The target is a DUF3768 domain-containing protein from Rhizobiaceae, and the sequence shown may be only one domain of it.

Target sequence: MAGAAITRIASDGPPTPRHESPPTTAGFSFQEDDIATDDEKTIRIRELNDELRTTGRVLNGRVIAMGGLVNDTPEKRHQVFEAVAKFDEWTTGDDPYGEHDFGKVVVEGEAFIWKIDYYSLDEAHGSEHPDDQKTTIRVLTLMYAEDY

Starting design, a minibinder: MDFENFPYDDAIVMNYAENRMVIRENIPKEYRGKLESEELKKYLEKLKKLYSEQAKPFVEGRKATIEIRVEGNYIIFEVIILQ

Predicted complex (target, then binder):
């Protein structure tokens, strides 16, 4: 039944914002596994996000253009994607957790945002483990900033 | 792998698997109701040319089939790497 996957959209956009890191343990004693695992997970997430953003070609990766960008020419959409692929201006305001999952670019005087969201394989929920490529659908979305 | 059945009705969706690349987008409004028109055929050929250029890094010089087609209200561009 090839059509059954249609119901995977998006309950009106990403189900869960991923601008939060997992909470750290309230700080009595150092728990080495929690801290090391969180740092390692963040680095892994960043690497996976950077690969999707710069190449568009990763396992379980998906690139989406939305909003007004859909009505532009394919050449314009490619220009925007290339600007996003070259993005390197990370700030704490836009990237507080270091995951490299959000940014803004300007192309020919127009502002765009890009963002990466993480879904479970059923596409109905946020991923429990965004550092695990095999169980996460990673979606890069491009849009005019005004459509965000 | 039902790249053609993506859930984002008004979005352009690009999916990559190891040997398959798919771009799905809506047929522009000016061609709805005239799916056999020469205008749409000309637009599809222009789109195929552009997306084929964008697919070169994915293909990497290997043999591939490249197709553009209409399915329902969508245009589907598909590249399949031949092994």
């Amino acid at each position: 039944m090839a059509g059954a996957a249609i119901t995977r959209i998006a309950s009106d956009g990403p189900p869960t914002p991923r601008h939060e890191s997992p909470p750290t343990t309230a700080g009595f004693s150092f728990q080495e596994d929690d801290i090391a695992t969180d740092d390692e997970k963040t680095i892994r997430i960043r690497e996976l996000n950077d690969e999707l953003r710069t190449t568009g070609r990763v396992l379980n990766g998906r690139v989406i253009a939305m909003g007004g960008l859909v009505n532009d020419t394919p050449e314009k959409r490619h220009q925007v994607f290339e600007a996003v692929a070259k993005f390197d201006e990370w700030t704490t305001g836009d990237d507080p957790y270091g995951e490299h999952d959000f940014g803004k670019v300007v192309v020919e005087g127009e502002a765009f945002i890009w963002k990466i969201d993480y879904y479970s394989l059923d596409e109905a929920h946020g991923s429990e483990h965004p550092d695990d490529q095999k169980t996460t659908i990673r979606v890069l979305t491009l849009m005019y900033a005004e459509d965000y | 792998m039902d790249f053609e059945n993506f859930p984002y009705d008004d979005a352009i969706v690009m999916n990559y698997a190891e040997n398959r690349m798919v771009i799905r987008e809506n047929i522009p409004k000016e061609y709805r109701g005239k799916l056999e028109s020469e205008e749409l055929k000309k637009y599809l050929e222009k789109l195929k040319k552009l997306y084929s250029e964008q697919a070169k890094p994915f293909v990497e010089g290997r043999k591939a089939t490249i197709e553009i087609r209409v399915e329902g209200n969508y245009i589907i561009f598909e590249v399949i790497i031949l092994q």

The structures and binding effects described here are all computed rather than measured, and only experiment could confirm them.

The first step is P57A, in helix 1 of the binder. Under P57A, predicted affinity for the target goes down. In the starting design, P57 makes only slight contact with the target's loop residue R57. With alanine, the model no longer settles on a reliable placement of the complex, so no new contact can be read. Alanine is smaller and less rigid than proline, which may matter here, but so slight a contact does not explain the loss. The starting design remains the incumbent.

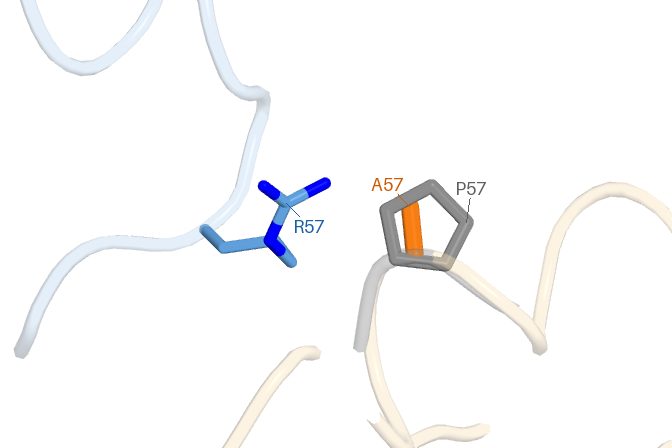
Close-up of P57A near target residue R57, with the old side chain gray, the new one orange and the target blue; the variant is laid onto the earlier design's pose. Only one of the repeated predictions is pictured each time, with dashes for its possible hydrogen bonds; a bond that most other predictions lack is treated as absent in the text.

The next step is P7E, in a loop near the binder's N-terminus. The P7E variant is predicted to bind the target about as well as the incumbent. Neither P7 nor E7 has a lasting contact with the target. The pose shifts, and the salt bridge between the binder's E25 and the target's R77 disappears from the model without a predicted cost. The contacts do not show what compensates. The incumbent is kept.

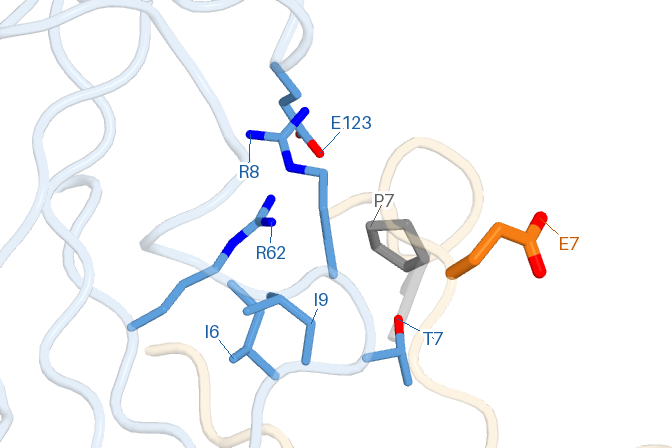
Close-up of P7E, with target residues including R62 and E123 drawn.

The third step is Y16P, in strand 1. For Y16P, the predicted outcome is a loss of affinity. Y16 lies against G56 and R57 in a loop of the target. Once proline replaces it, no trustworthy pose emerges. Proline lacks the aromatic ring and also fits poorly into most strands, so either change could be responsible. The starting design stays in place.

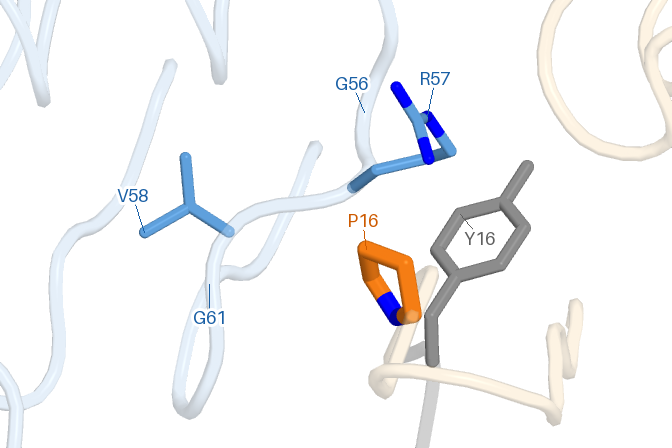
Close-up of Y16P, with target residues G56, R57, V58 and G61 drawn.

A second substitution at position 7 follows, P7F. Under P7F, predicted affinity for the target holds steady. Where P7 has no lasting contact, F7 just reaches the target's E123, and the binder's Y8 now also rests on M66. These additions bring no predicted gain, perhaps because an aromatic ring finds little to favor it beside an acidic side chain. The incumbent is unchanged.

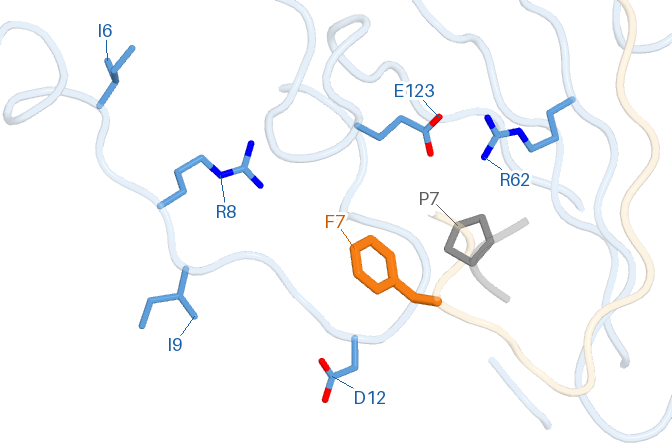
Close-up of P7F, with target residues including R62 and E123 drawn.

The next step is N5G, in the same N-terminal loop. The N5G variant is predicted to bind the target about as well. N5 has no stable partner in the starting design, and G5 makes only a marginal contact with E123 as the pose shifts. Glycine removes the side chain altogether, but here that side chain was doing little at the interface. The starting design is still the one to beat.

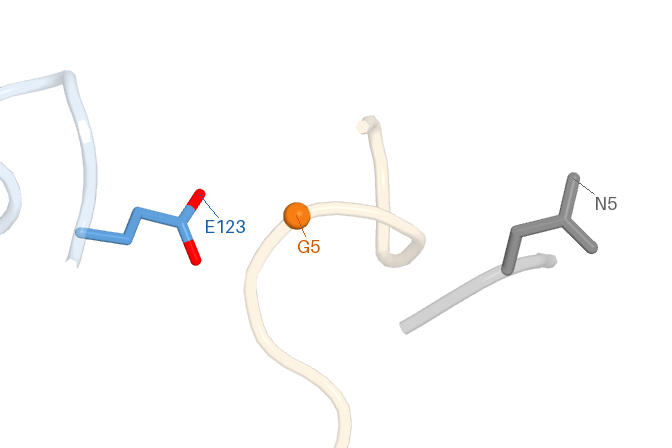
Close-up of N5G near target residue E123, with the old binder laid onto the new pose.

Attention moves to helix 1 with Q54N. For Q54N, the predicted outcome is no change in affinity. Q54 rests against H78, a helix residue of the target. Asparagine is also polar and uncharged but shorter, which probably explains why its contact with H78 is weaker. Elsewhere, the binder's N15 loses its hydrogen bond to R62 and its packing there, yet the prediction does not fall. The incumbent is retained.

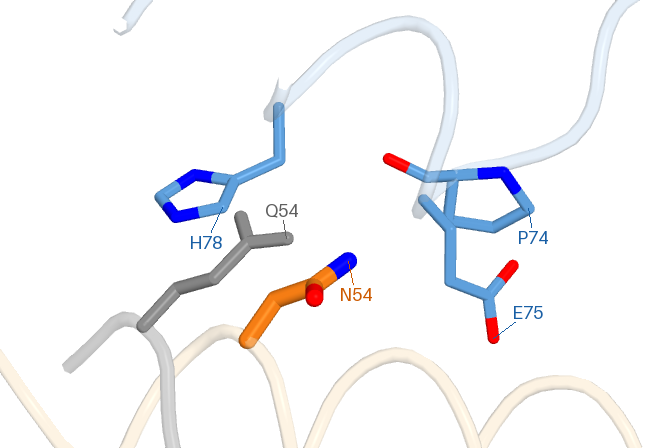
Close-up of Q54N, with target residues P74, E75 and H78 drawn.

The next step returns to strand 1 with Y16M. The Y16M variant is predicted to bind the target worse. As with proline, the packing of Y16 on G56 and R57 gives way to a model without a dependable pose. Methionine is hydrophobic and fairly large, but it is not aromatic. The loss of the ring is therefore a plausible common cause for both substitutions. The incumbent does not change.

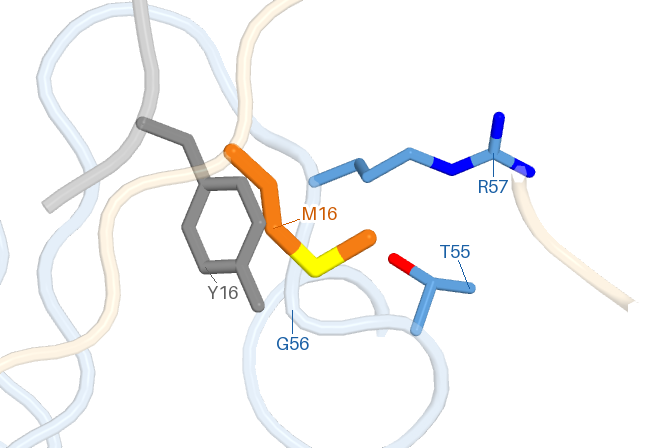
Close-up of Y16M, with target residues T55, G56 and R57 drawn.

Y8F removes only a hydroxyl group from a tyrosine in the N-terminal loop. Under Y8F, predicted affinity for the target holds steady. Both Y8 and F8 pack on I64, in a strand of the target, although the pose shifts. An aromatic ring can cover this hydrophobic residue with or without the hydroxyl, which fits the unchanged prediction. The starting design is kept.

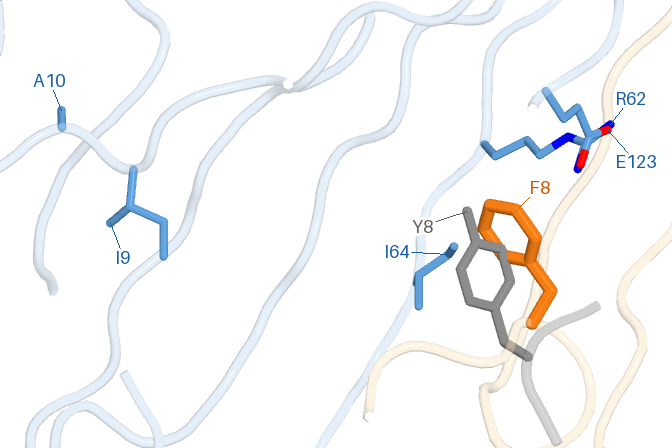
Close-up of Y8F, with target residues including R62, I64 and E123 drawn.

A harsher change at the same position is Y8D. The Y8D variant is predicted to bind the target about as well. The small, charged aspartate loses the contact with I64 and finds no lasting substitute, while the pose shifts. That the prediction holds suggests that the contact between Y8 and I64 contributes little on its own in this design. The incumbent remains.

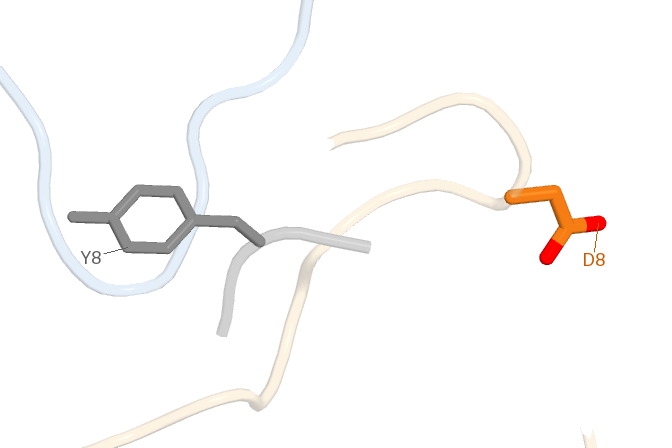
Close-up of Y8D, with the old binder laid onto the new pose and no target residue close enough to be drawn.

The next step is D9E, one residue further along the loop. For D9E, the predicted outcome is no change in affinity. Neither side chain has a steady contact with the target, though the pose shifts. Glutamate keeps the negative charge of aspartate and is slightly longer, so the substitution is mild and falls where little is at stake. The starting design continues as the incumbent.

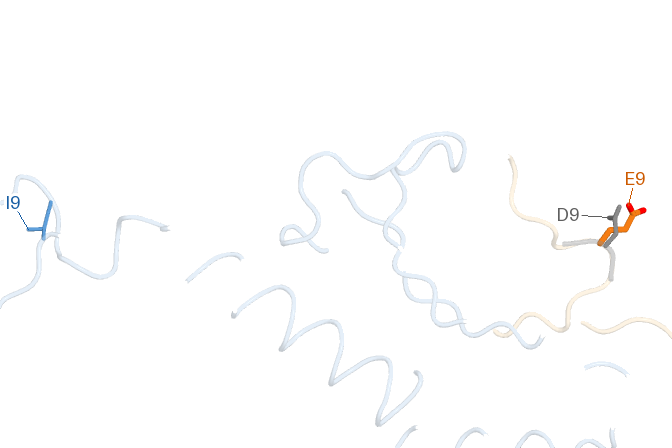
Close-up of D9E, with target residue I9 drawn.

Position 8 is tried once more with Y8K. Under Y8K, predicted affinity for the target holds steady. Lysine, like aspartate, gives up the packing on I64 without a lasting replacement. The neighboring F6 of the binder now packs on the target's R62, which may offset part of what is lost. With phenylalanine, aspartate and lysine all predicted to be neutral, this position appears tolerant. The incumbent stays.

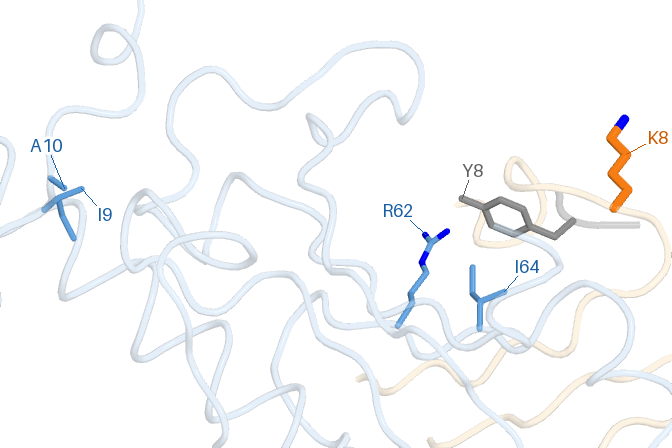
Close-up of Y8K, with target residues including R62 and I64 drawn.

The next step is I12F, in strand 1. The I12F variant is predicted to bind the target better. Both residues keep the backbone-to-backbone hydrogen bond with A65 and the packing on R77. F12 no longer packs on V70 but now covers A65, and the binder's Y8 gains a contact with M66 as the pose shifts. The larger aromatic side chain probably offers more surface to this partly hydrophobic patch. I12F is carried forward and becomes the new incumbent.

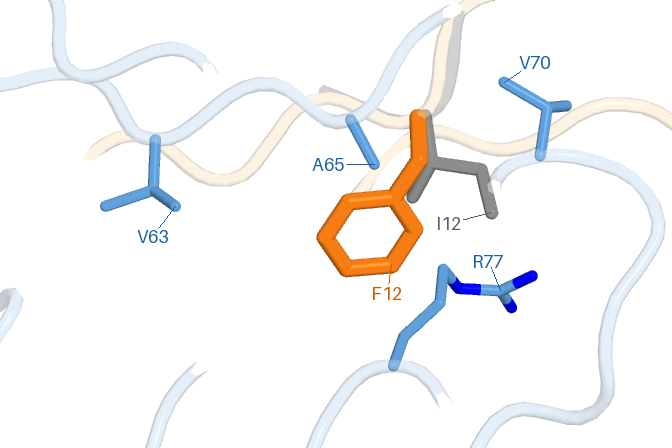
Close-up of I12F, with target residues V63, A65, V70 and R77 drawn.

With F12 in place, the next step is Y16R. For Y16R, the predicted outcome is a loss of affinity. R16 still packs on G56 and R57, and its side chain gains a hydrogen bond to the backbone of T55. V13 also picks up packing on I64, while P57 of the binder loses its contact with the target's R57. The new contacts evidently do not compensate. Arginine, like proline and methionine, lacks the aromatic ring. The I12F design remains the incumbent.

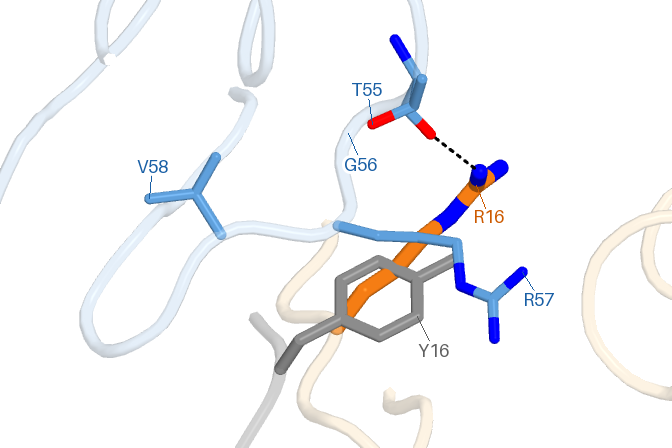
Close-up of Y16R, with target residues T55, G56, R57 and V58 drawn.

M14Y also falls in strand 1. Under M14Y, predicted affinity for the target goes down. Both M14 and Y14 pack on V63 and share a backbone-to-backbone hydrogen bond with it, so the listed contacts do not explain the loss. Tyrosine is bulkier and more polar than methionine, and may be accommodated less easily, but that remains a guess. The I12F design is kept.

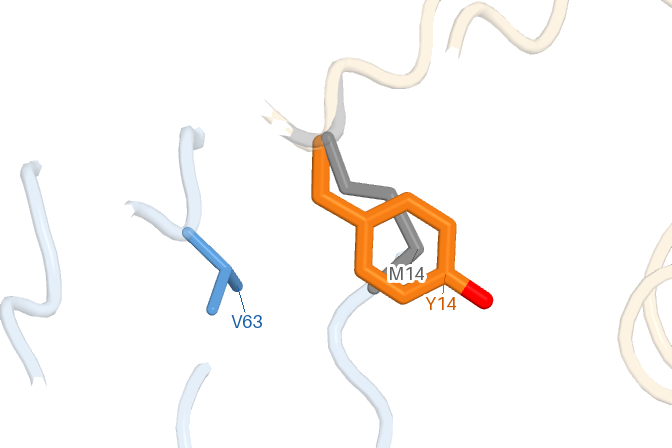
Close-up of M14Y near target residue V63, with the old binder laid onto the new pose.

The next step, E25K in strand 2, reverses a charge. The E25K variant is predicted to bind the target far worse. E25 forms a salt bridge with R77, a helix residue of the target, whereas the lysine variant gives no pose that can be relied on. Two positive charges facing each other would be expected to repel. That is a harsher change than merely losing the salt bridge, which P7E appeared to tolerate. The incumbent is unchanged.

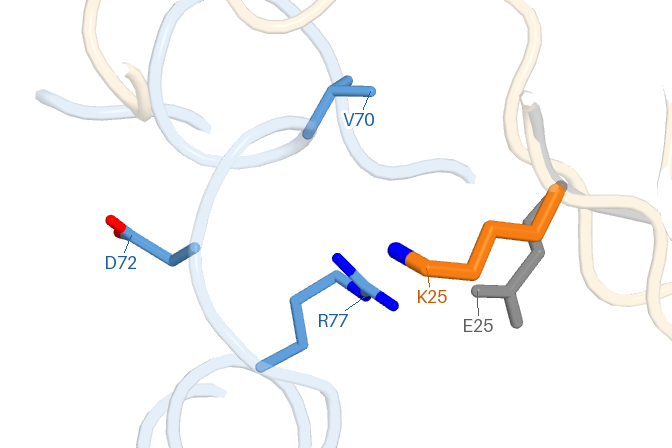
Close-up of E25K, with target residues V70, D72 and R77 drawn and the variant laid onto the earlier design's pose.

Helix 1 is revisited with Q54M. For Q54M, the predicted outcome is a large gain of affinity. Both Q54 and M54 pack on H78, but methionine presents a hydrophobic side chain where glutamine is polar, which may suit this surface better. The pose also shifts. M1 now packs on N60 and I137, and F12 reaches F81, while F6 loses I64 and both Y16 and P57 lose R57. The gain may owe as much to this rearrangement as to position 54 itself. The design with I12F/Q54M becomes the incumbent.

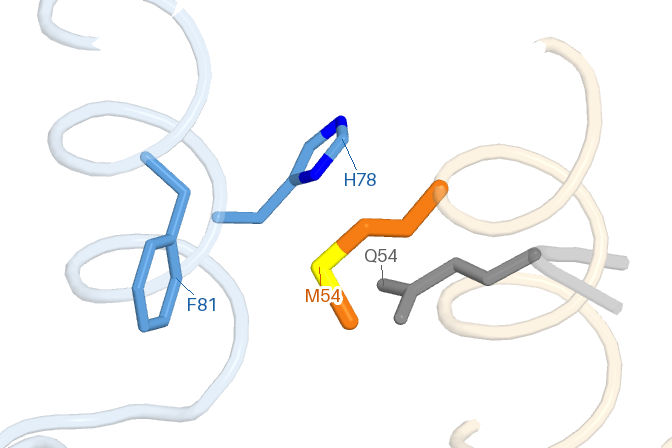
Close-up of Q54M, with target residues H78 and F81 drawn.

The next step is F58A, near the end of helix 1. Under F58A, predicted affinity for the target drops sharply. F58 packs on G56 and R57 and has a backbone-to-backbone hydrogen bond with T55. A58 keeps only the contact with R57. Y16 loses G56 and G61 while regaining R57, and M14 loses F81. Removing a large aromatic side chain probably leaves the target's loop poorly covered. The I12F/Q54M design is retained.

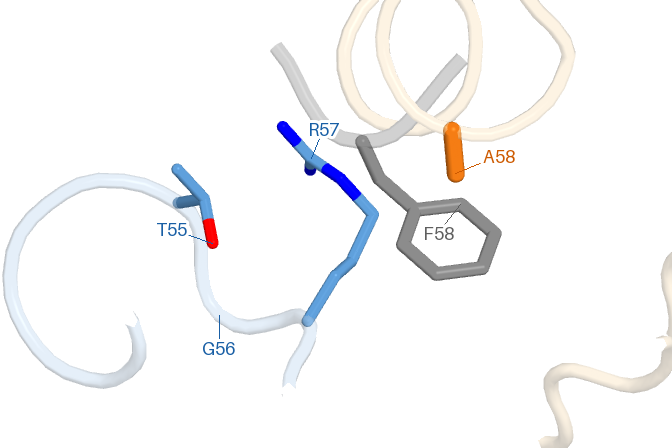
Close-up of F58A, with target residues T55, G56 and R57 drawn.

M54D then tests the newly placed methionine. The M54D variant is predicted to bind the target far worse. D54 replaces the packing on H78 with a hydrogen bond to it. The pose shifts, M14 loses F81, and Y16 loses its packing on and backbone hydrogen bond with G61, although Y16 and P57 both regain R57. One polar bond seems a poor exchange for the hydrophobic contact. The incumbent stands.

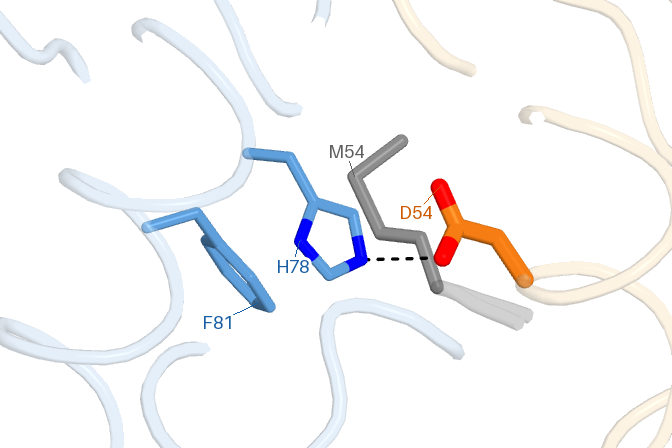
Close-up of M54D, with target residues H78 and F81 drawn.

The last step is Y43D, at the start of helix 1. For Y43D, the predicted outcome is no change in affinity. Y43 has only a faint contact with P74, and D43 has none. The salt bridge between the binder's K46 and the target's E75 is also lost, again without a predicted penalty. With so little contact at the outset, position 43 has little to lose. The incumbent is not replaced.

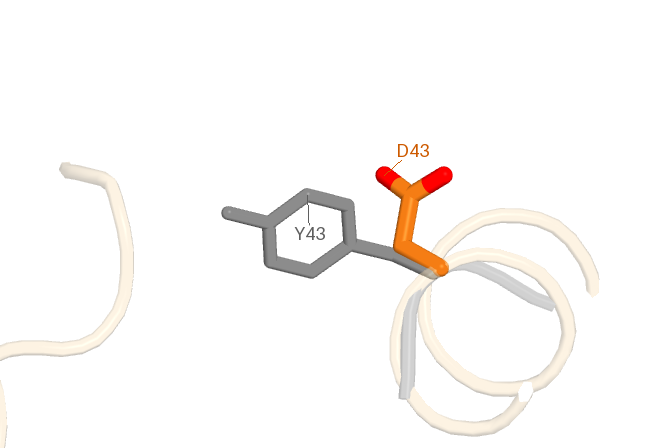
Close-up of Y43D, with the old binder laid onto the new pose and no target residue close enough to be drawn.

The best design overall is therefore the starting sequence with I12F/Q54M, predicted to bind far better than the starting design.

Final design: MDFENFPYDDAFVMNYAENRMVIRENIPKEYRGKLESEELKKYLEKLKKLYSEMAKPFVEGRKATIEIRVEGNYIIFEVIILQ

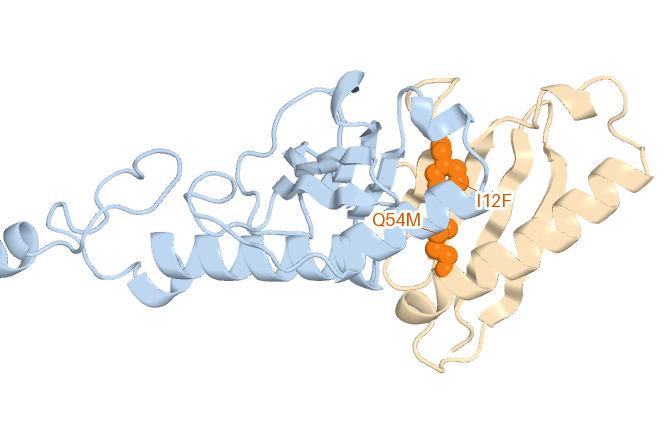
The whole final complex, with the target in pale blue, the binder in pale orange and the side chains that differ from the start shown as orange spheres.

Taken together, the predictions favor a binder that covers this target with hydrophobic and aromatic side chains from strand 1 and helix 1. At position 12, phenylalanine is preferred to isoleucine, and in the final model it lies against A65, R77 and F81. At position 54, methionine is strongly preferred to glutamine beside H78. Asparagine brings no gain over glutamine, and aspartate is far worse than methionine. Part of the methionine's benefit may come from the shift in pose.

The target's loop around G56 and R57 calls for aromatic side chains. Y16 should stay, since proline, methionine and arginine are all predicted to weaken binding, and F58 should not be cut back to alanine. P57 is also best left alone, as is M14, although the contacts do not account for either preference. Opposite R77, position 25 should be acidic, and a positive charge there is to be avoided.

The N-terminal loop is more forgiving. The substitutions tried at positions 5, 7, 8 and 9 are all predicted to be neutral, as is Y43D in helix 1. The loop substitutions were tried only before F12 and M54 were in place, however, and N5 makes hydrogen bonds to R62 and E123 in the final model, so that tolerance may not carry over. L47 and L50, which pack on P74, were never varied, and their importance is suggested by contact alone.